# Exploring a minibinder's interface with an SCP2 domain

The binder covers a mixed surface on an SCP2 domain-containing protein from an Actinomycetes bacterium. Target helices present aromatic and methionine side chains flanked by charges, beside a stretch of strands and loops.

The target sequence is: MKLLSDEWLAFVSEQAAALPRSEGASLVMQHVVSGSPSGKVQCWVELRDGELVDLAVGKRADATCTITWTYEDALAALRGADLDVAFMRGRLKLDGDYRSFMYDLRPVFASPEGQALLAAVRSVTED

The starting minibinder, 86 residues long, is: SLEAEARRLLREKRAMFPVRHVLNLQVLDLEELIEEVQEEEGAAAEENPDVQDYRAQIAVLQGKQAKNYNEWLPVRAAHEATVALI

This is the structural model for those sequences.
Amino acid sequence: MKLLSDEWLAFVSEQAAALPRSEGASLVMQHVVSGSPSGKVQCWVELRDGELVDLAVGKRADATCTITWTYEDALAALRGADLDVAFMRGRLKLDGDYRSFMYDLRPVFASPEGQALLAAVRSVTED
Amino acid sequence: SLEAEARRLLREKRAMFPVRHVLNLQVLDLEELIEEVQEEEGAAAEENPDVQDYRAQIAVLQGKQAKNYNEWLPVRAAHEATVALI
Repeated sequence: MKLLSDEWLAFVSEQAAALPRSEGASLVMQHVVSGSPSGKVQCWVELRDGELVDLAVGKRADATCTITWTYEDALAALRGADLDVAFMRGRLKLDGDYRSFMYDLRPVFASPEGQALLAAVRSVTED
Repeated sequence: SLEAEARRLLREKRAMFPVRHVLNLQVLDLEELIEEVQEEEGAAAEENPDVQDYRAQIAVLQGKQAKNYNEWLPVRAAHEATVALI
């Protein structure tokens, strides 16, 4: 599957059902991804206390945080690149409530279930 | 204790994210000001003294961003080393 394709997003949505409740990990993330095979891709993700509420291609007017990065940097992050380094080098640009993304999501993706999600998604994602 | 030292280092490490965030917003504000002049003046904007001043301010902020990153790296390394001893 290509990163951010419709089938990729559907797979992510399915795998995210296993994520544990994580109190306080609530936000609406707008992702803006440039340099994909299809050019610029926008998608949004809504989490409520660590649980996936919904995700879709497009723009979400009430997004609480906007994450801007390249397709290549997003692939690298999926493959284990350090998000703290990406942020501190300006490869991951955040606008709005950056604390929700950088701090509140950390326990979700550090959990065994979060790591299993990343591994499953990584295994089906093409270069 | 090692645990107390690890907590102190984690707090110090994380305290540098708000510093980077403020610097990023200051650069974005200046870039928006440049864009406004570019929309009105086109190529002539690059000769506008205000644009030249905004770009000089961005260069100063980029120096602060680099210093912030270079200060963050050793604190992160020390935190990781301390956790590994626990």

At the outset, Arg14, Phe17, Arg20 and His21 of the binder's first helix cover the region around target Phe87, Met88, Tyr98 and Tyr103. Its third helix sets Tyr69, Trp72 and Arg76 against the target segment from Asp82 to Arg89.

Each step makes one replacement in the parent sequence, meaning the best binder design so far. All structures and outcomes here come from computation, not laboratory measurement.

## Step 1: Serine in place of Phe17

Serine in place of Phe17 leaves predicted affinity about the same. The phenyl ring lies against target Asp84, Phe87, Met88, Met102 and Tyr103, whereas serine only hydrogen-bonds to Tyr103. New contacts elsewhere, including a hydrogen bond from binder Asn24 to the target's Leu92 backbone, may compensate. The parent sequence keeps phenylalanine.

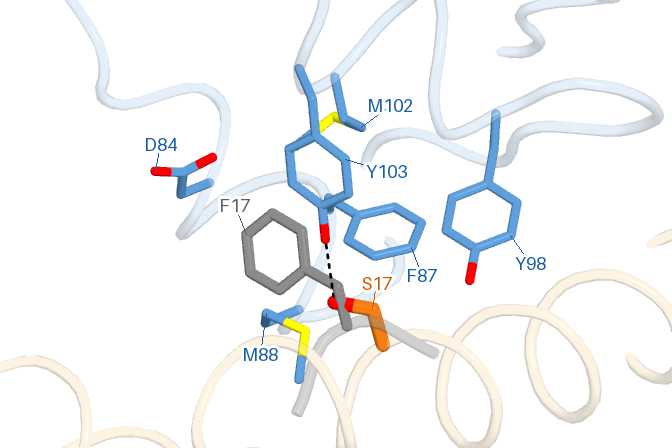
Serine (orange) in place of binder Phe17 (gray), with target residues including Phe87, Met88 and Tyr103 in blue. Only one of the repeated predictions is pictured each time, with dashes for its possible hydrogen bonds; the description keeps to bonds found in a majority of the models.

## Step 2: Leucine in place of Phe17

With leucine in place of Phe17, the design is predicted to bind about as well. Leucine retains target Phe87 and Tyr103 and reaches Tyr98, while giving up the ring's other partners. An aromatic ring appears dispensable, but leucine is not carried forward.

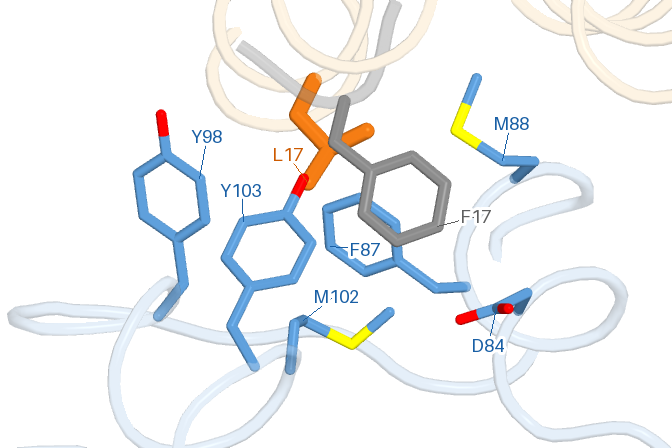
Leucine in place of Phe17, near target Phe87, Tyr98 and Tyr103.

## Step 3: Phenylalanine in place of Tyr69

Predicted affinity holds steady with phenylalanine in place of Tyr69. Either ring rests on target Met88 and Arg89, suggesting that the hydroxyl adds little. Tyrosine stays.

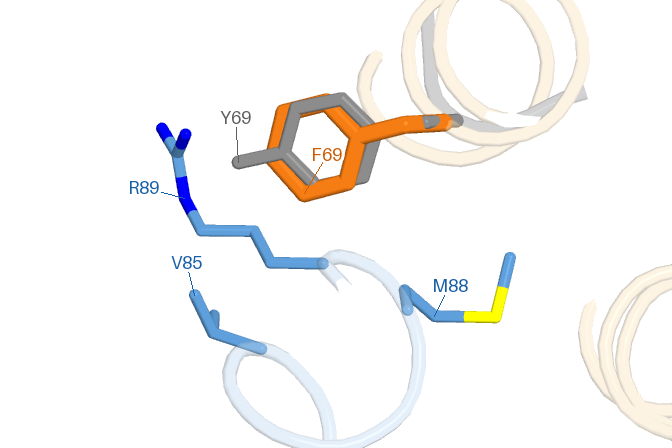
Phenylalanine in place of Tyr69, with target Val85, Met88 and Arg89.

## Step 4: Glutamate in place of Tyr69

Glutamate in place of Tyr69 makes little difference to predicted affinity. Contact with target Met88 disappears, but the carboxylate forms a salt bridge with Arg89, plausibly an even trade of packing for charge pairing. The replacement is set aside.

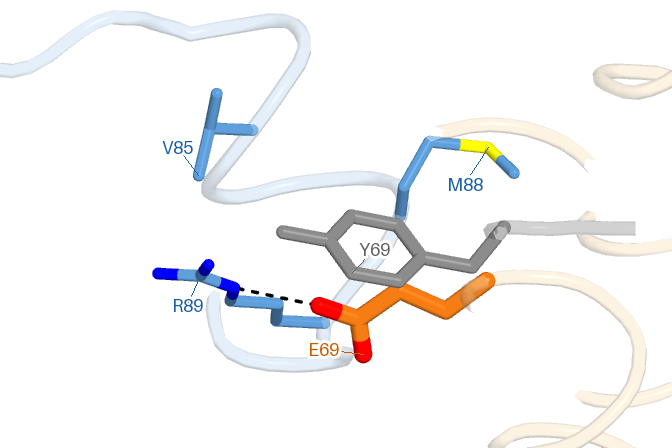
Glutamate in place of Tyr69, beside target Met88 and Arg89.

## Step 5: Aspartate in place of Arg76

With aspartate in place of Arg76, predicted affinity is essentially unchanged. The salt bridge to target Asp82 gives way to a negative charge near Asp82 and Asp84. That should be repulsive, but a new bridge from binder Lys13 to target Asp84 may offset it. Arginine remains.

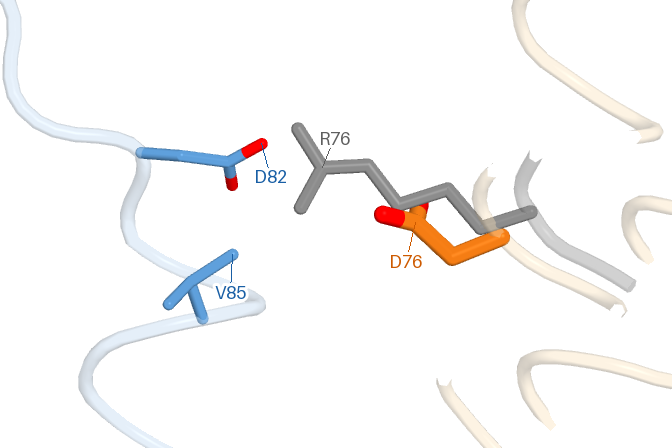
Aspartate in place of Arg76, with target Asp82 and Val85.

## Step 6: Isoleucine in place of Trp72

The design with isoleucine in place of Trp72 is predicted to bind worse. Tryptophan's broad indole ring spans target Asp84, Val85 and Met88. Isoleucine probably covers less, although this variant cannot be positioned reliably enough to tell. Tryptophan is retained.

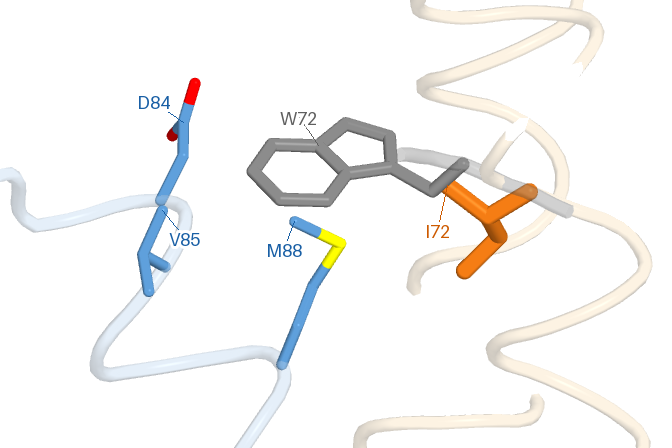
Isoleucine in place of Trp72, with target Asp84, Val85 and Met88.

## Step 7: Tryptophan in place of His21

Tryptophan in place of His21 leaves predicted affinity level. The larger ring keeps contact with target Tyr98 and adds Leu94, so extra bulk alone seems to offer little. The parent sequence stands.

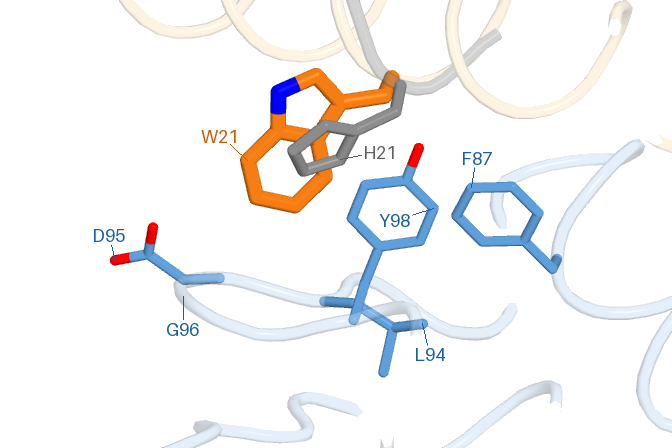
Tryptophan in place of His21, near target Leu94 and Tyr98.

## Step 8: Lysine in place of Tyr69

Predicted affinity falls with lysine in place of Tyr69. Tyrosine leans on target Met88 and Arg89, while the lysine variant's placement is too uncertain to assign contacts. Repulsion from Arg89 would fit the tolerance for neutral phenylalanine and negative glutamate. Lysine is dropped.

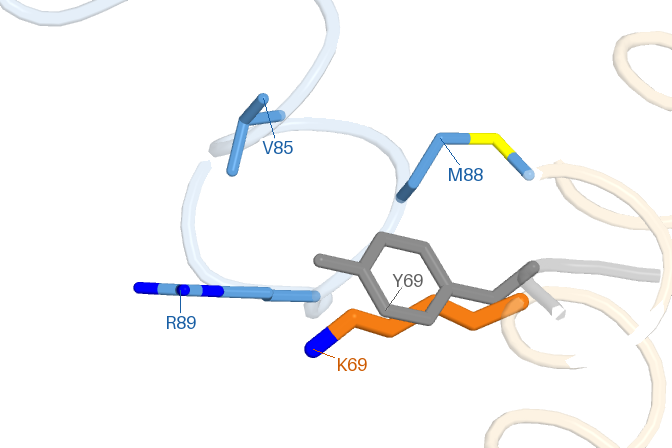
Lysine in place of Tyr69, with target Val85, Met88 and Arg89.

## Step 9: Asparagine in place of Leu25

With asparagine in place of Leu25, predicted affinity hardly moves. Leucine only grazes target Asp95, and asparagine merely brushes Leu94, so little seems at stake in this parent sequence. Leucine stays.

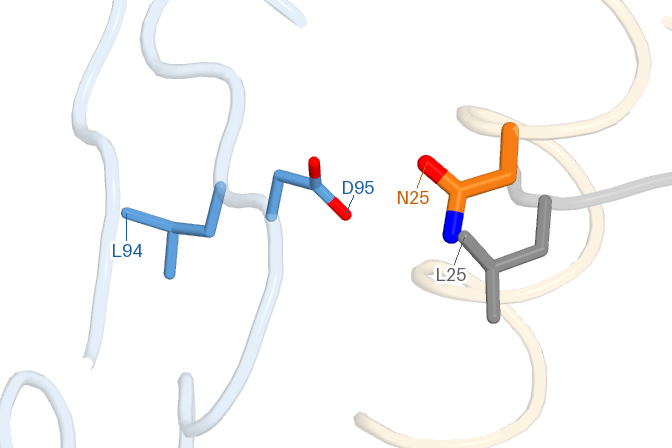
Asparagine in place of Leu25, near target Leu94 and Asp95.

## Step 10: Serine in place of Arg20

With serine in place of Arg20, predicted affinity rises sharply. Arginine contacts target Phe87 and Met88 and hydrogen-bonds to the Met88 backbone, while serine simply touches Met88. Elsewhere, binder Leu28, Gln65 and Tyr69 gain contacts with target Thr68, Arg89 and Val85, respectively. Removing a long side chain may let both helices settle more closely, outweighing the lost hydrogen bond. This design becomes the parent sequence.

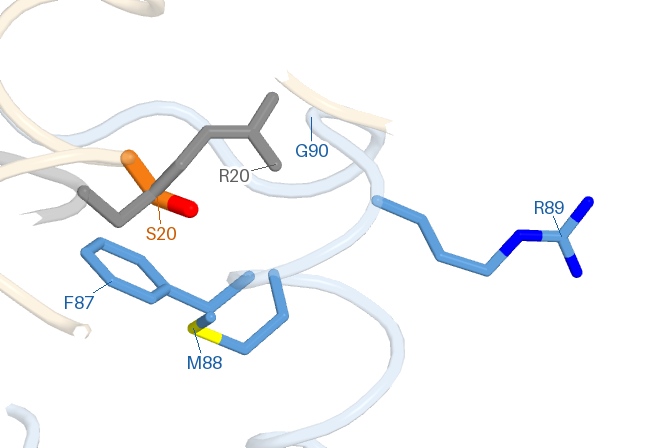
Serine in place of Arg20, with target Phe87, Met88, Arg89 and Gly90.

## Step 11: Valine in place of Leu28

The modelled interface deteriorates with valine in place of Leu28. Leucine reaches Thr68 and Lys93 on the target's strands. Valine keeps only Lys93, probably because it is shorter, and is not adopted.

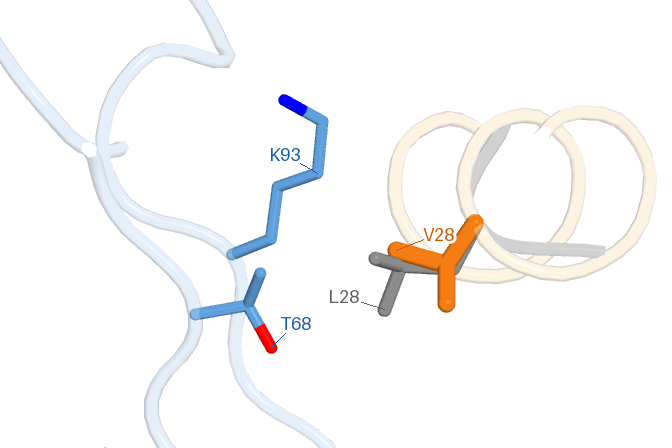
Valine in place of Leu28, with target Thr68 and Lys93.

## Step 12: Tyrosine in place of Phe17

Tyrosine in place of Phe17 gives much the same predicted affinity. It adds a hydrogen bond to target Asp84 and still meets Phe87 and Met88, but leaves Met102 and Tyr103. The polar gain may balance the packing loss. Phenylalanine remains.

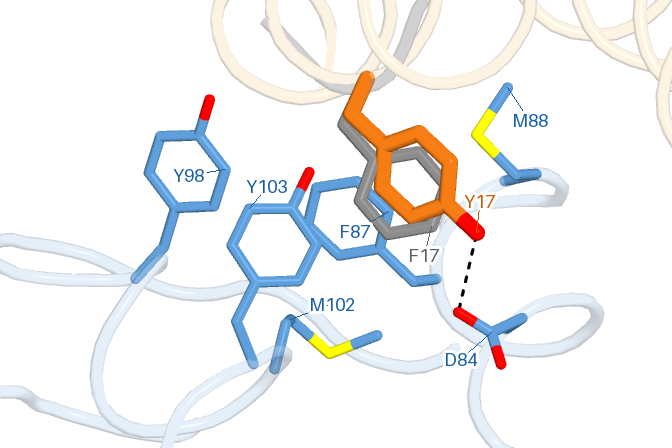
Tyrosine in place of Phe17, near target Asp84, Phe87 and Met88.

## Step 13: Arginine in place of His21

Predicted affinity increases with arginine in place of His21. In the parent sequence, histidine touches target Tyr98 and hydrogen-bonds to the Leu94 backbone. Arginine preserves these contacts and adds packing against Phe87, a hydrogen bond to the Gly96 backbone and a salt bridge with Asp95. Binder Asn24 also gains hydrogen bonds to the target backbone at Phe87 and Leu92.

Since tryptophan brings no benefit in the earlier background, arginine's charged, hydrogen-donating tip probably matters more than its size. Arg21 joins Ser20 in the parent sequence.

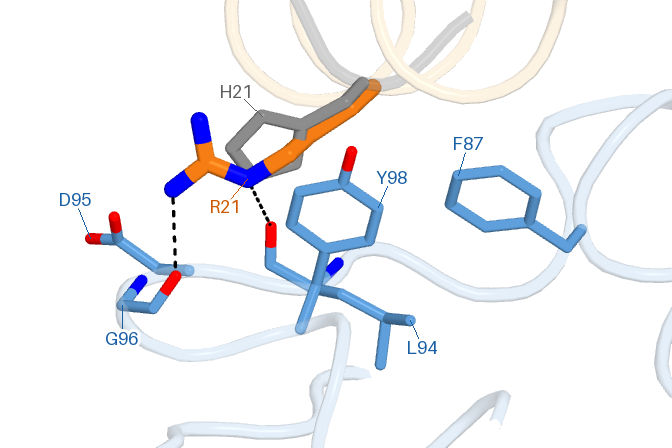
Arginine in place of His21, with target Phe87, Leu94, Asp95, Gly96 and Tyr98.

## Step 14: Valine in place of Trp72

With valine in place of Trp72, the design is predicted to bind far worse. Valine keeps target Met88 but loses Asp84 and Val85, and on the first helix, binder Arg21 loses its contacts with target Phe87 and Leu94. Together with the isoleucine result, this suggests that the broad ring steadies the whole interface. Tryptophan is kept.

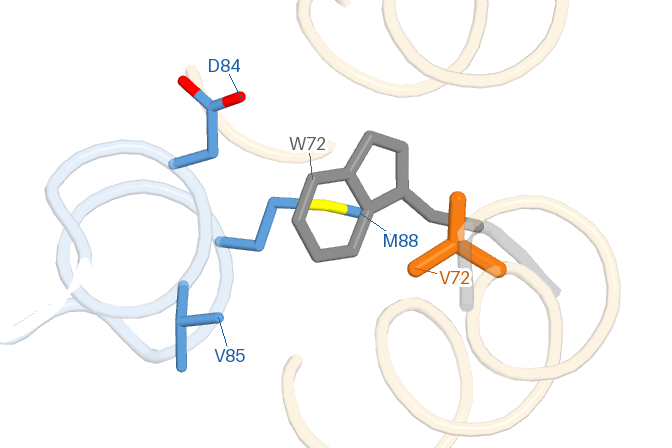
Valine in place of Trp72, with target Asp84, Val85 and Met88.

## Step 15: Phenylalanine in place of Leu25

Predicted affinity decreases with phenylalanine in place of Leu25. Leucine by now rests against target Leu94 and Asp95. Phenylalanine does too, but binder Leu28 loses target Thr68, perhaps because the ring nudges the helix aside. The parent sequence retains leucine.

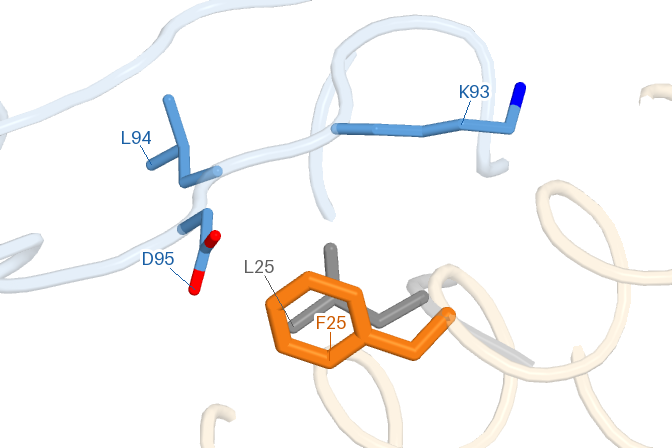
Phenylalanine in place of Leu25, beside target Lys93, Leu94 and Asp95.

## Step 16: Alanine in place of Lys13

The modelled interface improves with alanine in place of Lys13. Neither side chain contacts the target consistently. Binder Leu25 gains target Lys93, while binder Phe17 and Tyr69 lose target Asp84 and Val85, respectively. These shifts do not explain the result, though alanine's preference for helices may contribute. Ala13 is carried forward.

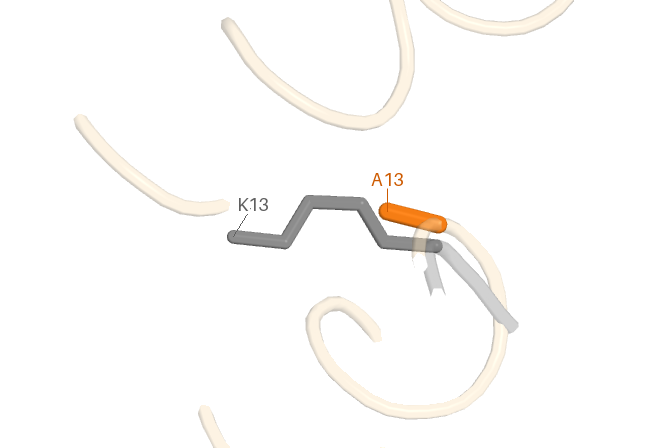
Alanine in place of Lys13, with no target residue near enough to show.

## Step 17: Isoleucine in place of Asn24

With isoleucine in place of Asn24, predicted affinity falls steeply. Asparagine hydrogen-bonds to the target backbone at Phe87 and Leu92 while touching Gly90 and Lys93. Isoleucine fits against Phe87, Gly90 and Lys93, but its side chain cannot hydrogen-bond, probably leaving covered backbone groups without partners. Binder Leu25 and Leu28 also lose contacts. Asparagine stays.

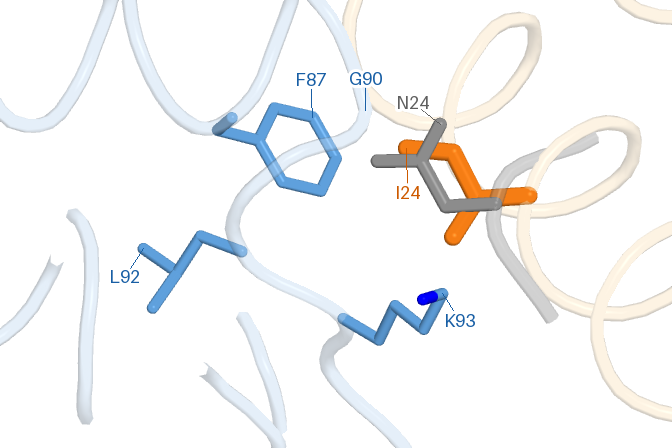
Isoleucine in place of Asn24, with target Phe87, Gly90, Leu92 and Lys93.

## What this target wants from a binder

The best design overall has alanine in place of Lys13, serine in place of Arg20 and arginine in place of His21. It is predicted to bind far better than the starting design, with a confidently modelled interface.

Its sequence is: SLEAEARRLLREARAMFPVSRVLNLQVLDLEELIEEVQEEEGAAAEENPDVQDYRAQIAVLQGKQAKNYNEWLPVRAAHEATVALI

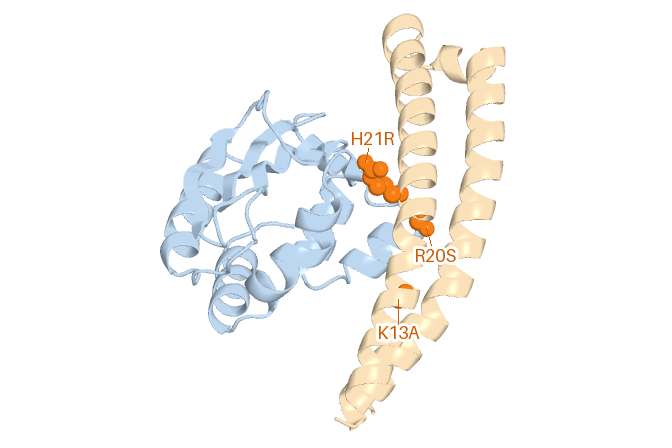
The final complex, with the target pale blue, the binder pale orange and side chains that differ from the start as orange spheres.

On the binder's first helix, the predictions favor a small residue at position 20, over target Phe87 and Met88, and polar side chains that meet the target backbone: asparagine at 24 and arginine at 21, which also pairs with target Asp95. Leucines at 25 and 28 suit the region around target Lys93, and alanine is preferred to lysine at 13. Position 17 covers hydrophobic surface yet tolerates varied side chains.

On the third helix, they favor tryptophan at 72, across target Asp84, Val85 and Met88. In the starting background, position 69 accepts an aromatic or acidic residue, and the salt bridge from 76 appears dispensable.

The predictions argue against smaller aliphatic residues at 72, lysine at 69 beside target Arg89, a long arginine at 20, a hydrophobic substitute at 24, a bulky ring at 25 and a shortened side chain at 28.